# Redesigning a minibinder for a PilZ domain-containing protein

The target is a PilZ domain-containing protein from Piscirickettsia.

Target sequence: MGVLATVGASMRVRLCYTTTVDLAAAYLPFIQQGALFVATTDVLPMGTELELKLQLPDQSMTVVFGRVVWRVPVVTEMFDHIGVGVQLIGSAGIKIAQKIKNLLDEKQQ

Starting minibinder: NNFYGGRKLSKEDKERIRELLKELEKLLERYKNGEISEEEFDKESRELIKEILYVGYSKPTEEEKKAVEEFLEYMDVDVEEFIKRIERVLQ

The two are predicted to dock like this:
């Protein structure tokens, strides 16, 4: 089972936000340090750390670690997908959360 | 329609969330005005946020309620940002 070896080592997630509308929909500013909603059907325990490979609307690419802090097990009008809220962590997480806020504020201007 | 699109919020659910948001806004103003302590604000705001999230699942199962409770126990929530986020969702 190649899946077990891949999943057991490190969880990597690619997130591509080509528009600020898509980024705003995924960004959860009410969570400390900011968070991104990650659509997935994988069962991820609270506290699971993920490596996020992000493409942002300004075409930038970066890698940041996140931690699962919210599990959303059902699709509703409030949540378009089953998935998890992933808090951005570490010094890179702080910088990326600020960059996301800046990108979203520029659109509002 | 069919069941493939997931749960939908009824008009009643949306009205209930709007009512709960008004209660949360009033609580925030009382806290800002010094009318309640930080401890009272934290306790009361978490209960309102929990109920808003429960209604957001429409008819939540026990597993879904537990997911909300785990989130709130794990994280501090910025109440002003939460209000703004939910208002955007309801538009």
């Amino acid at each position: 089972m190649g899946v077990l070896a891949t999943v057991g080592a490190s969880m990597r997630v690619r997130l591509c936000y080509t528009t600020t509308v898509d980024l705003a929909a995924a960004y959860l500013p009410f969570i400390q340090q900011g968070a991104l909603f990650v659509a997935t059907t994988d069962v991820l325990p609270m506290g699971t750390e993920l490596e996020l490979k992000l493409q942002l609307p300004d075409q930038s690419m970066t890698v940041v670690f996140g931690r699962v802090v919210w599990r959303v097990p059902v699709v509703t009008e409030m949540f378009d997908h089953i998935g998890v809220g992933v808090q951005l962590i570490g010094s890179a997480g702080i910088k990326i959360a600020q960059k996301i806020k800046n990108l979203l504020d520029e659109k509002q201007q | 329609n069919n069941f493939y699109g997931g749960r939908k919020l009824s008009k009643e659910d949306k009205e209930r969330i709007r009512e709960l948001l008004k209660e949360l806004e009033k609580l925030l103003e009382r806290y800002k005005n010094g009318e309640i302590s930080e401890e009272e604000f934290d306790k009361e705001s978490r209960e309102l946020i929990k109920e808003i999230l429960y209604v957001g699942y429409s008819k939540p199962t026990e597993e879904e309620k537990k997911a909300v409770e785990e989130f709130l126990e794990y994280m501090d929530v910025d109440v002003e940002e939460f209000i703004k986020r939910i208002e955007r969702v309801l538009q």

All structures and changes in binding described here come from computation, not experiment.

## Round 1: G6→F, V77→Y and I86→L

Together, G6→F, V77→Y and I86→L are predicted to diminish binding sharply. In the starting binder, loop residue V77 rests against target F30, while G6 and I86 only graze target V75 and M78, respectively. The variant cannot be placed reliably on the target, so the cause is unclear. The starting design remains the current lead.

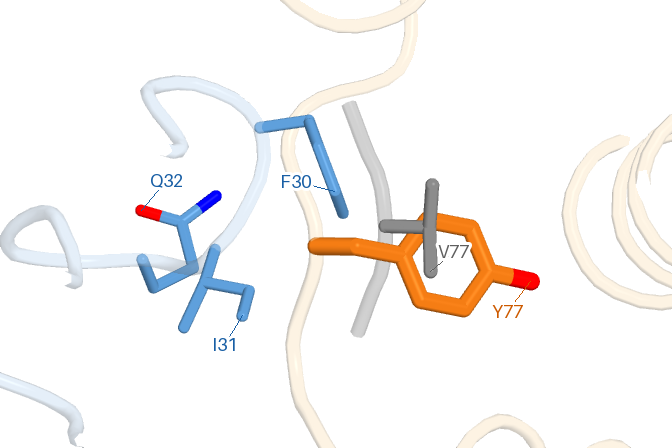
V77→Y near target F30, I31 and Q32, with the old side chain gray, the new one orange and the target's residues blue. In every panel, a dashed line is a polar contact in that particular model; a bond that most other predictions lack is treated as absent in the text.

## Round 2: D78→N

The loop replacement D78→N is predicted to be deleterious. Both versions lie against target F30 and share a backbone hydrogen bond with it. A negative charge disappears, but the contacts do not explain the decline.

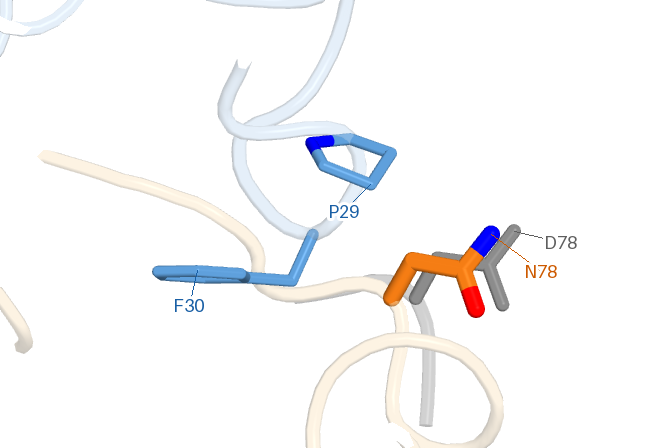
D78→N beside target P29 and F30.

## Round 3: F71→T

In helix 3, F71→T is predicted to be neutral and is not kept. Phenylalanine touches target F30, I31 and W70. The smaller threonine retains only W70 of these, but hydrogen-bonds to the backbone of target R71. Nearby, binder D76 gains a backbone hydrogen bond with target Q32. Polar gains may offset the lost hydrophobic contact.

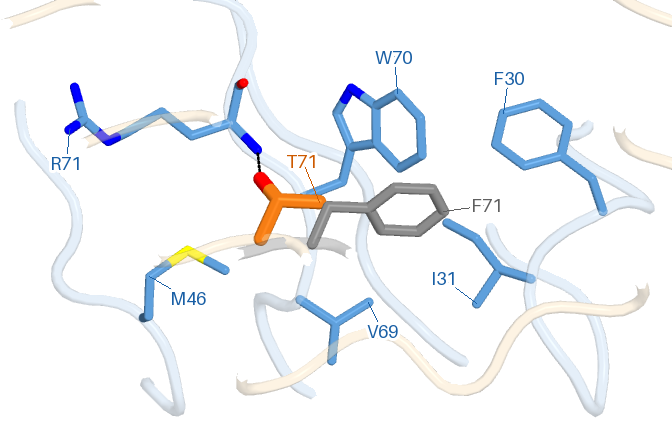
F71→T among target F30, I31, W70 and R71.

## Round 4: V77→M

With V77→M, the design is predicted to bind much worse. Valine sits against target F30, whereas the methionine variant yields no dependable model of the complex. This loop may have trouble accommodating a longer side chain.

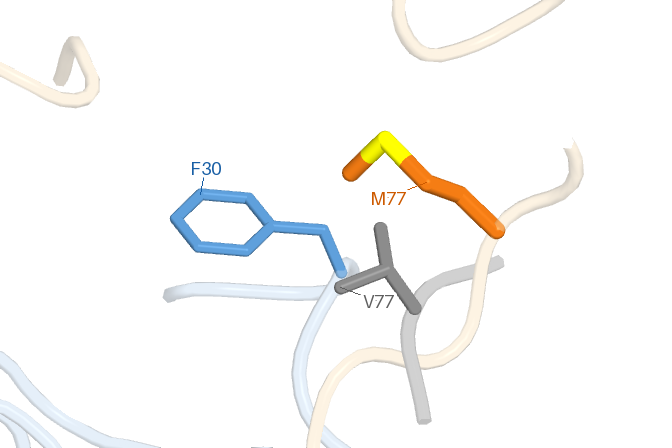
V77→M next to target F30.

## Round 5: L53→V, V77→M and R85→L

Combining L53→V, V77→M and R85→L is predicted to be strongly deleterious. In the current lead, L53 meets target W70, while R85 touches target F30 and hydrogen-bonds to the backbone of target A25, a bond leucine's side chain cannot make. The variant's placement is uncertain, and V77→M, damaging by itself, could be enough to explain the loss.

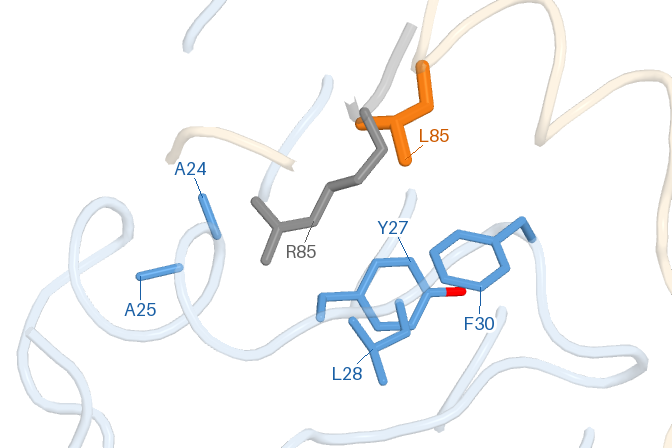
R85→L near target A25, Y27 and F30.

## Round 6: R7→H

R7→H, in the binder's opening loop, is predicted to boost binding and joins the current lead. Arginine's backbone hydrogen bonds with target V75 and E77 give way to faint histidine contacts with target V74, V75 and T76. That hardly explains a gain, though a new contact between binder R85 and target M78 may contribute.

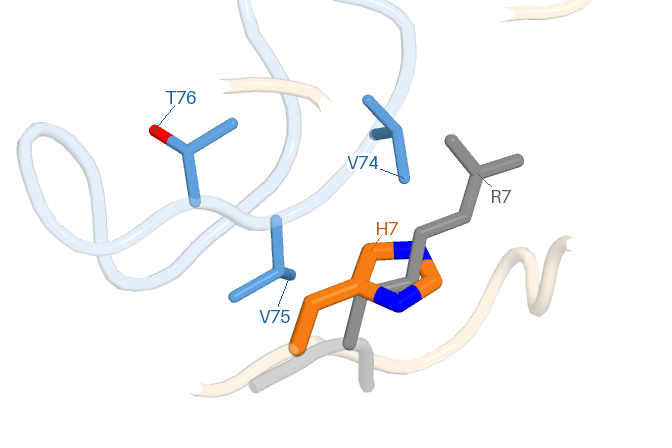
R7→H alongside target V74, V75 and T76.

## Round 7: L53→Y, F71→M and D78→L

A design carrying L53→Y, F71→M and D78→L is predicted to bind far worse. Beforehand, binder L53 and F71 both meet target W70, and binder D78 sits against target F30. Disturbing the partners of both aromatic rings may be too much, but there is no trustworthy new pose to confirm it.

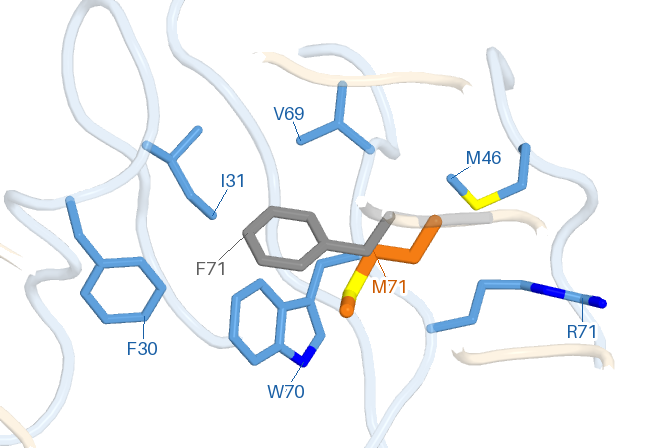
F71→M amid target F30, I31, M46 and W70.

## Round 8: Y4→R, Y57→F and R85→Q

The replacements Y4→R, Y57→F and R85→Q are predicted to diminish binding. Binder position 4 has little contact to lose, and F57 keeps tyrosine's contacts with target V74 and T76 while adding P73. Binder Q85 still reaches target F30, but loses target M78 and arginine's hydrogen bonds to the target backbone at A25 and Y27. The shorter glutamine is a plausible cause, though it is not tested alone.

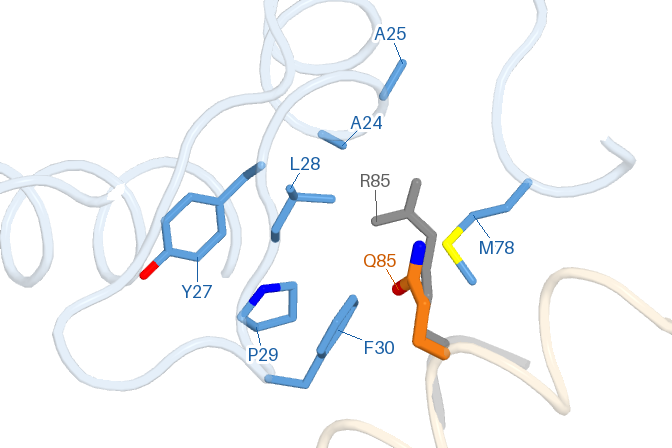
R85→Q with target A25, Y27, F30 and M78.

## Round 9: Y74→L

On its own, Y74→L in helix 3 is predicted to be highly deleterious. Tyrosine spans target M46, R67 and V69, and with leucine the binder has no reliable placement. The patch seems to need a broad ring that a smaller, branched side chain cannot imitate.

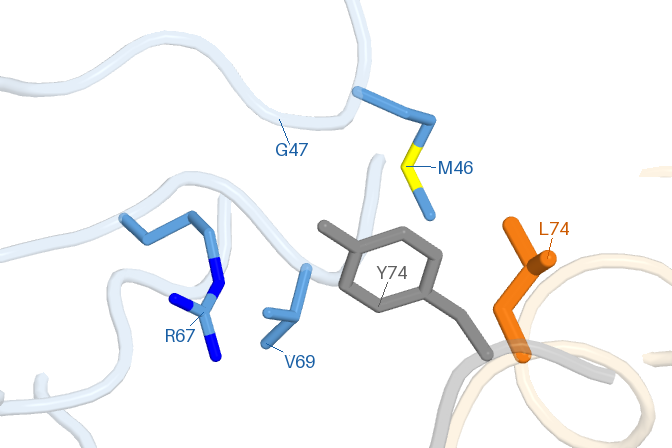
Y74→L facing target M46, G47, R67 and V69.

## Round 10: Y57→R

After Y57→R in helix 2, the design is predicted to bind worse. Tyrosine leans on target V74 and T76, whereas arginine merely skims V75 and T76. Binder Y74 and R85 also lose target R67 and M78, respectively. A flexible, charged chain probably suits this target loop less than an aromatic ring does.

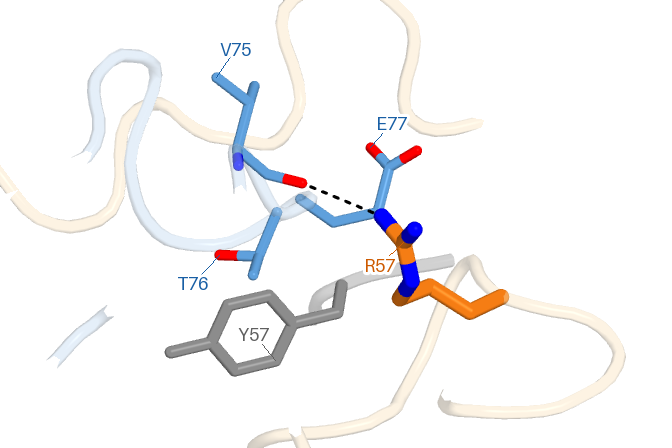
Y57→R near target V75, T76 and E77, with the old binder overlaid on the new pose.

## Round 11: K8→R, Y74→I and D76→L

Making K8→R, Y74→I and D76→L at once is predicted to diminish binding greatly. Binder K8 and D76 touch the target only lightly, while Y74 covers target M46, R67 and V69. The new pose is too uncertain to interpret, but round 9 makes the missing tyrosine a reasonable suspect.

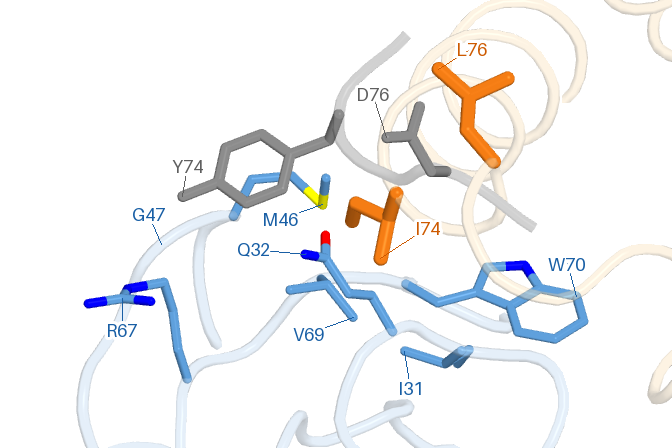
Y74→I and D76→L near target Q32, M46, R67 and V69, with the variant overlaid on the earlier pose.

## Round 12: V77→Y

V77→Y alone is predicted to be severely deleterious. Despite its size, tyrosine makes less contact with target F30 than valine does. Binder D76 gains a backbone hydrogen bond with target Q32, but binder R85 loses target M78. As with methionine, extra bulk at position 77 may change how the loop sits.

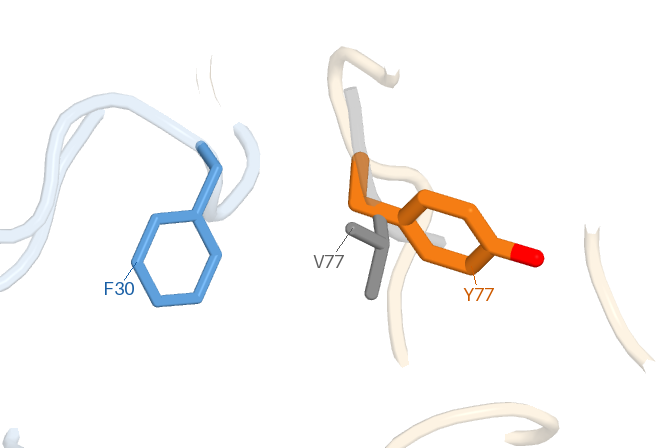
V77→Y beside target F30.

## Round 13: H7→R, M75→A and D78→N

The combination of H7→R, M75→A and D78→N is predicted to be beneficial, and all three enter the current lead. Restored R7 regains its backbone hydrogen bonds with target V75 and E77, and binder K14 forms a salt bridge to that glutamate. A75 keeps methionine's contact with target V69 but gives up Q32 and Q87, while binder N78 holds target F30 and adds Q32.

Alanine may make room around target Q32, which could explain why D78→N fares differently here than in round 2. Still, no single replacement can claim the gain.

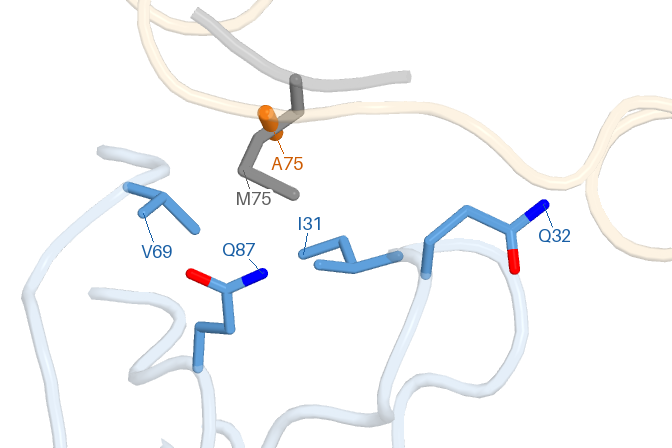
M75→A among target I31, Q32, V69 and Q87.

## Round 14: R7→S

The R7→S variant is predicted to bind much worse. Serine makes no lasting contact, so the backbone hydrogen bonds with target V75 and E77 vanish. Target E77 also loses its hydrogen bond from binder L9 and its salt bridge with binder K14. Since histidine fares well without arginine's bonds in round 6, side-chain size may matter for seating this loop.

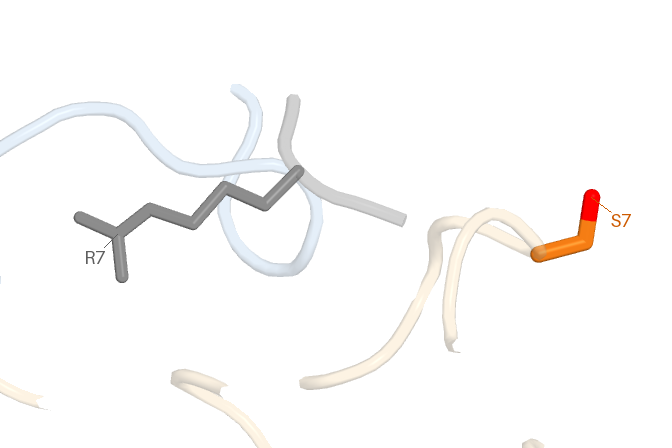
R7→S, with the old binder overlaid on the new pose and no target residue near enough to draw.

## Round 15: F71→T

Applied to the current lead, F71→T is predicted to boost binding and is carried forward. As in round 3, threonine gives up target F30 and I31, keeps W70 and hydrogen-bonds to the backbone of target R71. Binder A75 now reaches target W70, and binder E64 reaches target P73. The same replacement was neutral earlier, suggesting that its value depends on A75, N78 or both.

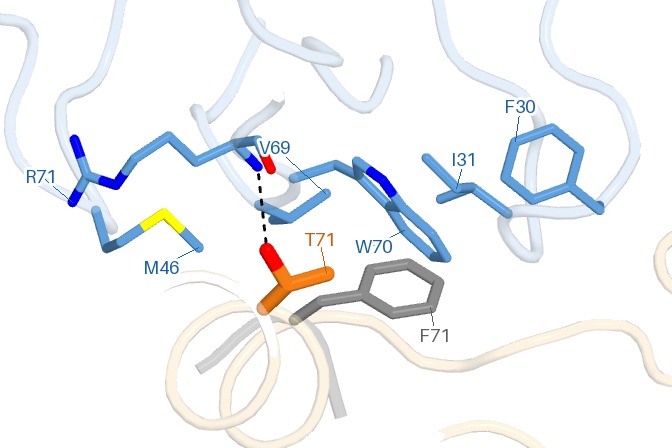
F71→T with target F30, I31, V69, W70 and R71.

## Round 16: K8→R, A67→Y and T71→M

Jointly, K8→R, A67→Y and T71→M are predicted to be deleterious. Binder R8 gains a salt bridge to target E77, and Y67 adds a hydrogen bond to target R71. Binder M71 touches target M46, W70 and R71 but lacks threonine's bond to the backbone. Meanwhile, binder E70 loses its salt bridge with target R71, and binder E64 leaves target P73 and V74. The larger residues may push helix 3 out of position.

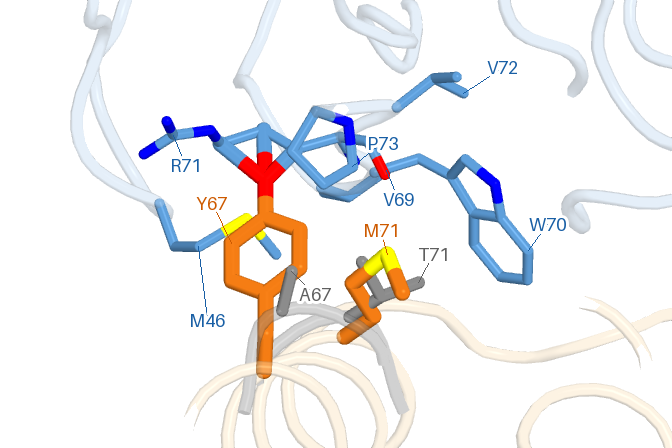
T71→M and A67→Y against target M46, W70, R71 and P73.

## Round 17: F3→L

F3→L is predicted to leave binding essentially unchanged, so the current lead stands. Neither residue at this loop position engages the target consistently, which fits the neutral result.

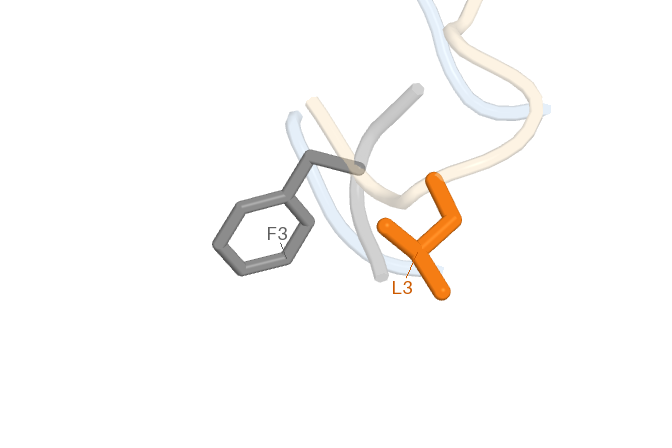
F3→L, with the old binder superimposed on the new pose and no target residue within drawing range.

## Round 18: R7→M, D76→N and V77→Y

With R7→M, D76→N and V77→Y, the design is predicted to bind far worse. Methionine loses arginine's backbone hydrogen bonds with target V75 and E77, while N76 preserves the bond with target Q32. Y77 gains target Q32 and W70, but binder N78 and A75 lose those same partners. Tyrosine may be displacing its neighbors, though its effect cannot be separated from the other replacements.

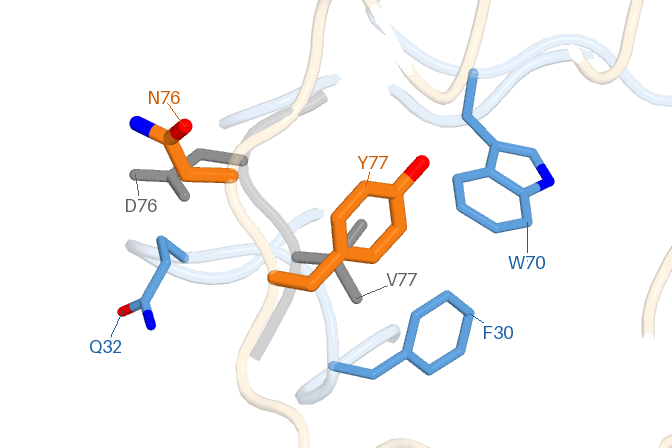
D76→N and V77→Y near target F30, Q32 and W70.

## Round 19: T71→L

T71→L is predicted to diminish binding steeply. Leucine keeps target W70 and adds I31, but its side chain cannot hydrogen-bond to the backbone of target R71. Binder L53 also loses target W70, and binder E64 and A67 lose target P73. Threonine's small size and hydroxyl group appear to seat helix 3 better.

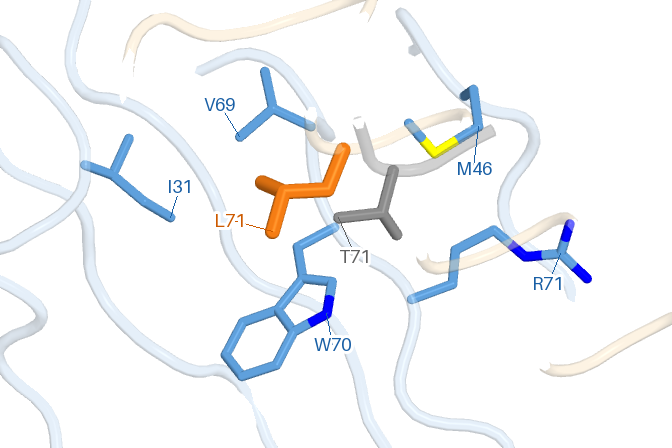
T71→L surrounded by target I31, M46, V69, W70 and R71.

## The final design

The best design comes from round 15. It differs from the start by F71→T, M75→A and D78→N, has a confidently modelled interface and is predicted to bind far better.

Final sequence: NNFYGGRKLSKEDKERIRELLKELEKLLERYKNGEISEEEFDKESRELIKEILYVGYSKPTEEEKKAVEETLEYADVNVEEFIKRIERVLQ

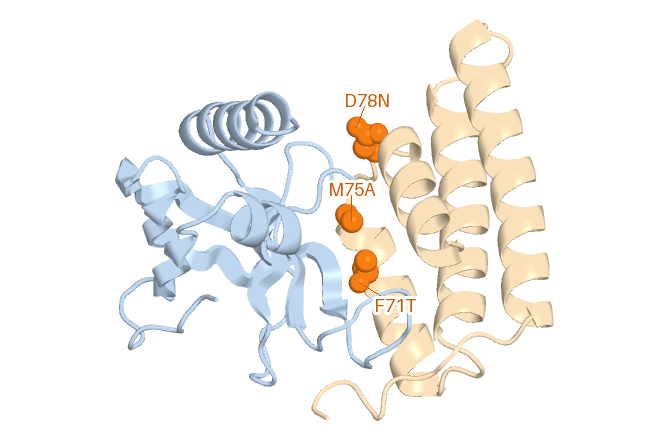
The final complex, with the target pale blue, the binder pale orange and side chains that differ from the start as orange spheres.

## What this target wants from a binder

The predictions favor helix 3 lying close against the target's strands. Binder Y74 covers target M46, G47 and V69, and E70 pairs with target R71. Once A75 and N78 are present, a small, polar threonine is preferred at binder position 71, where it touches target W70 and bonds to the backbone beside it.

In the following loop, the favored combination is compact: A75, V77 and N78, with the backbones of D76 and N78 bonding to target Q32 and F30. In helix 4, the long arginine at 85 appears worth keeping for its reach to target F30 and M78. Along the target loop from P73 to E77, the models favor an aromatic ring at binder position 57 and arginine or histidine at position 7, with K14 offering a positive charge to target E77.

The predictions argue against bulky residues at binder position 77, aliphatic substitutes for Y74, leucine at 71, arginine at 57 and serine at 7. They also favor revisiting a neutral replacement after its neighbors change, since the same side chain can be worth more in a new setting.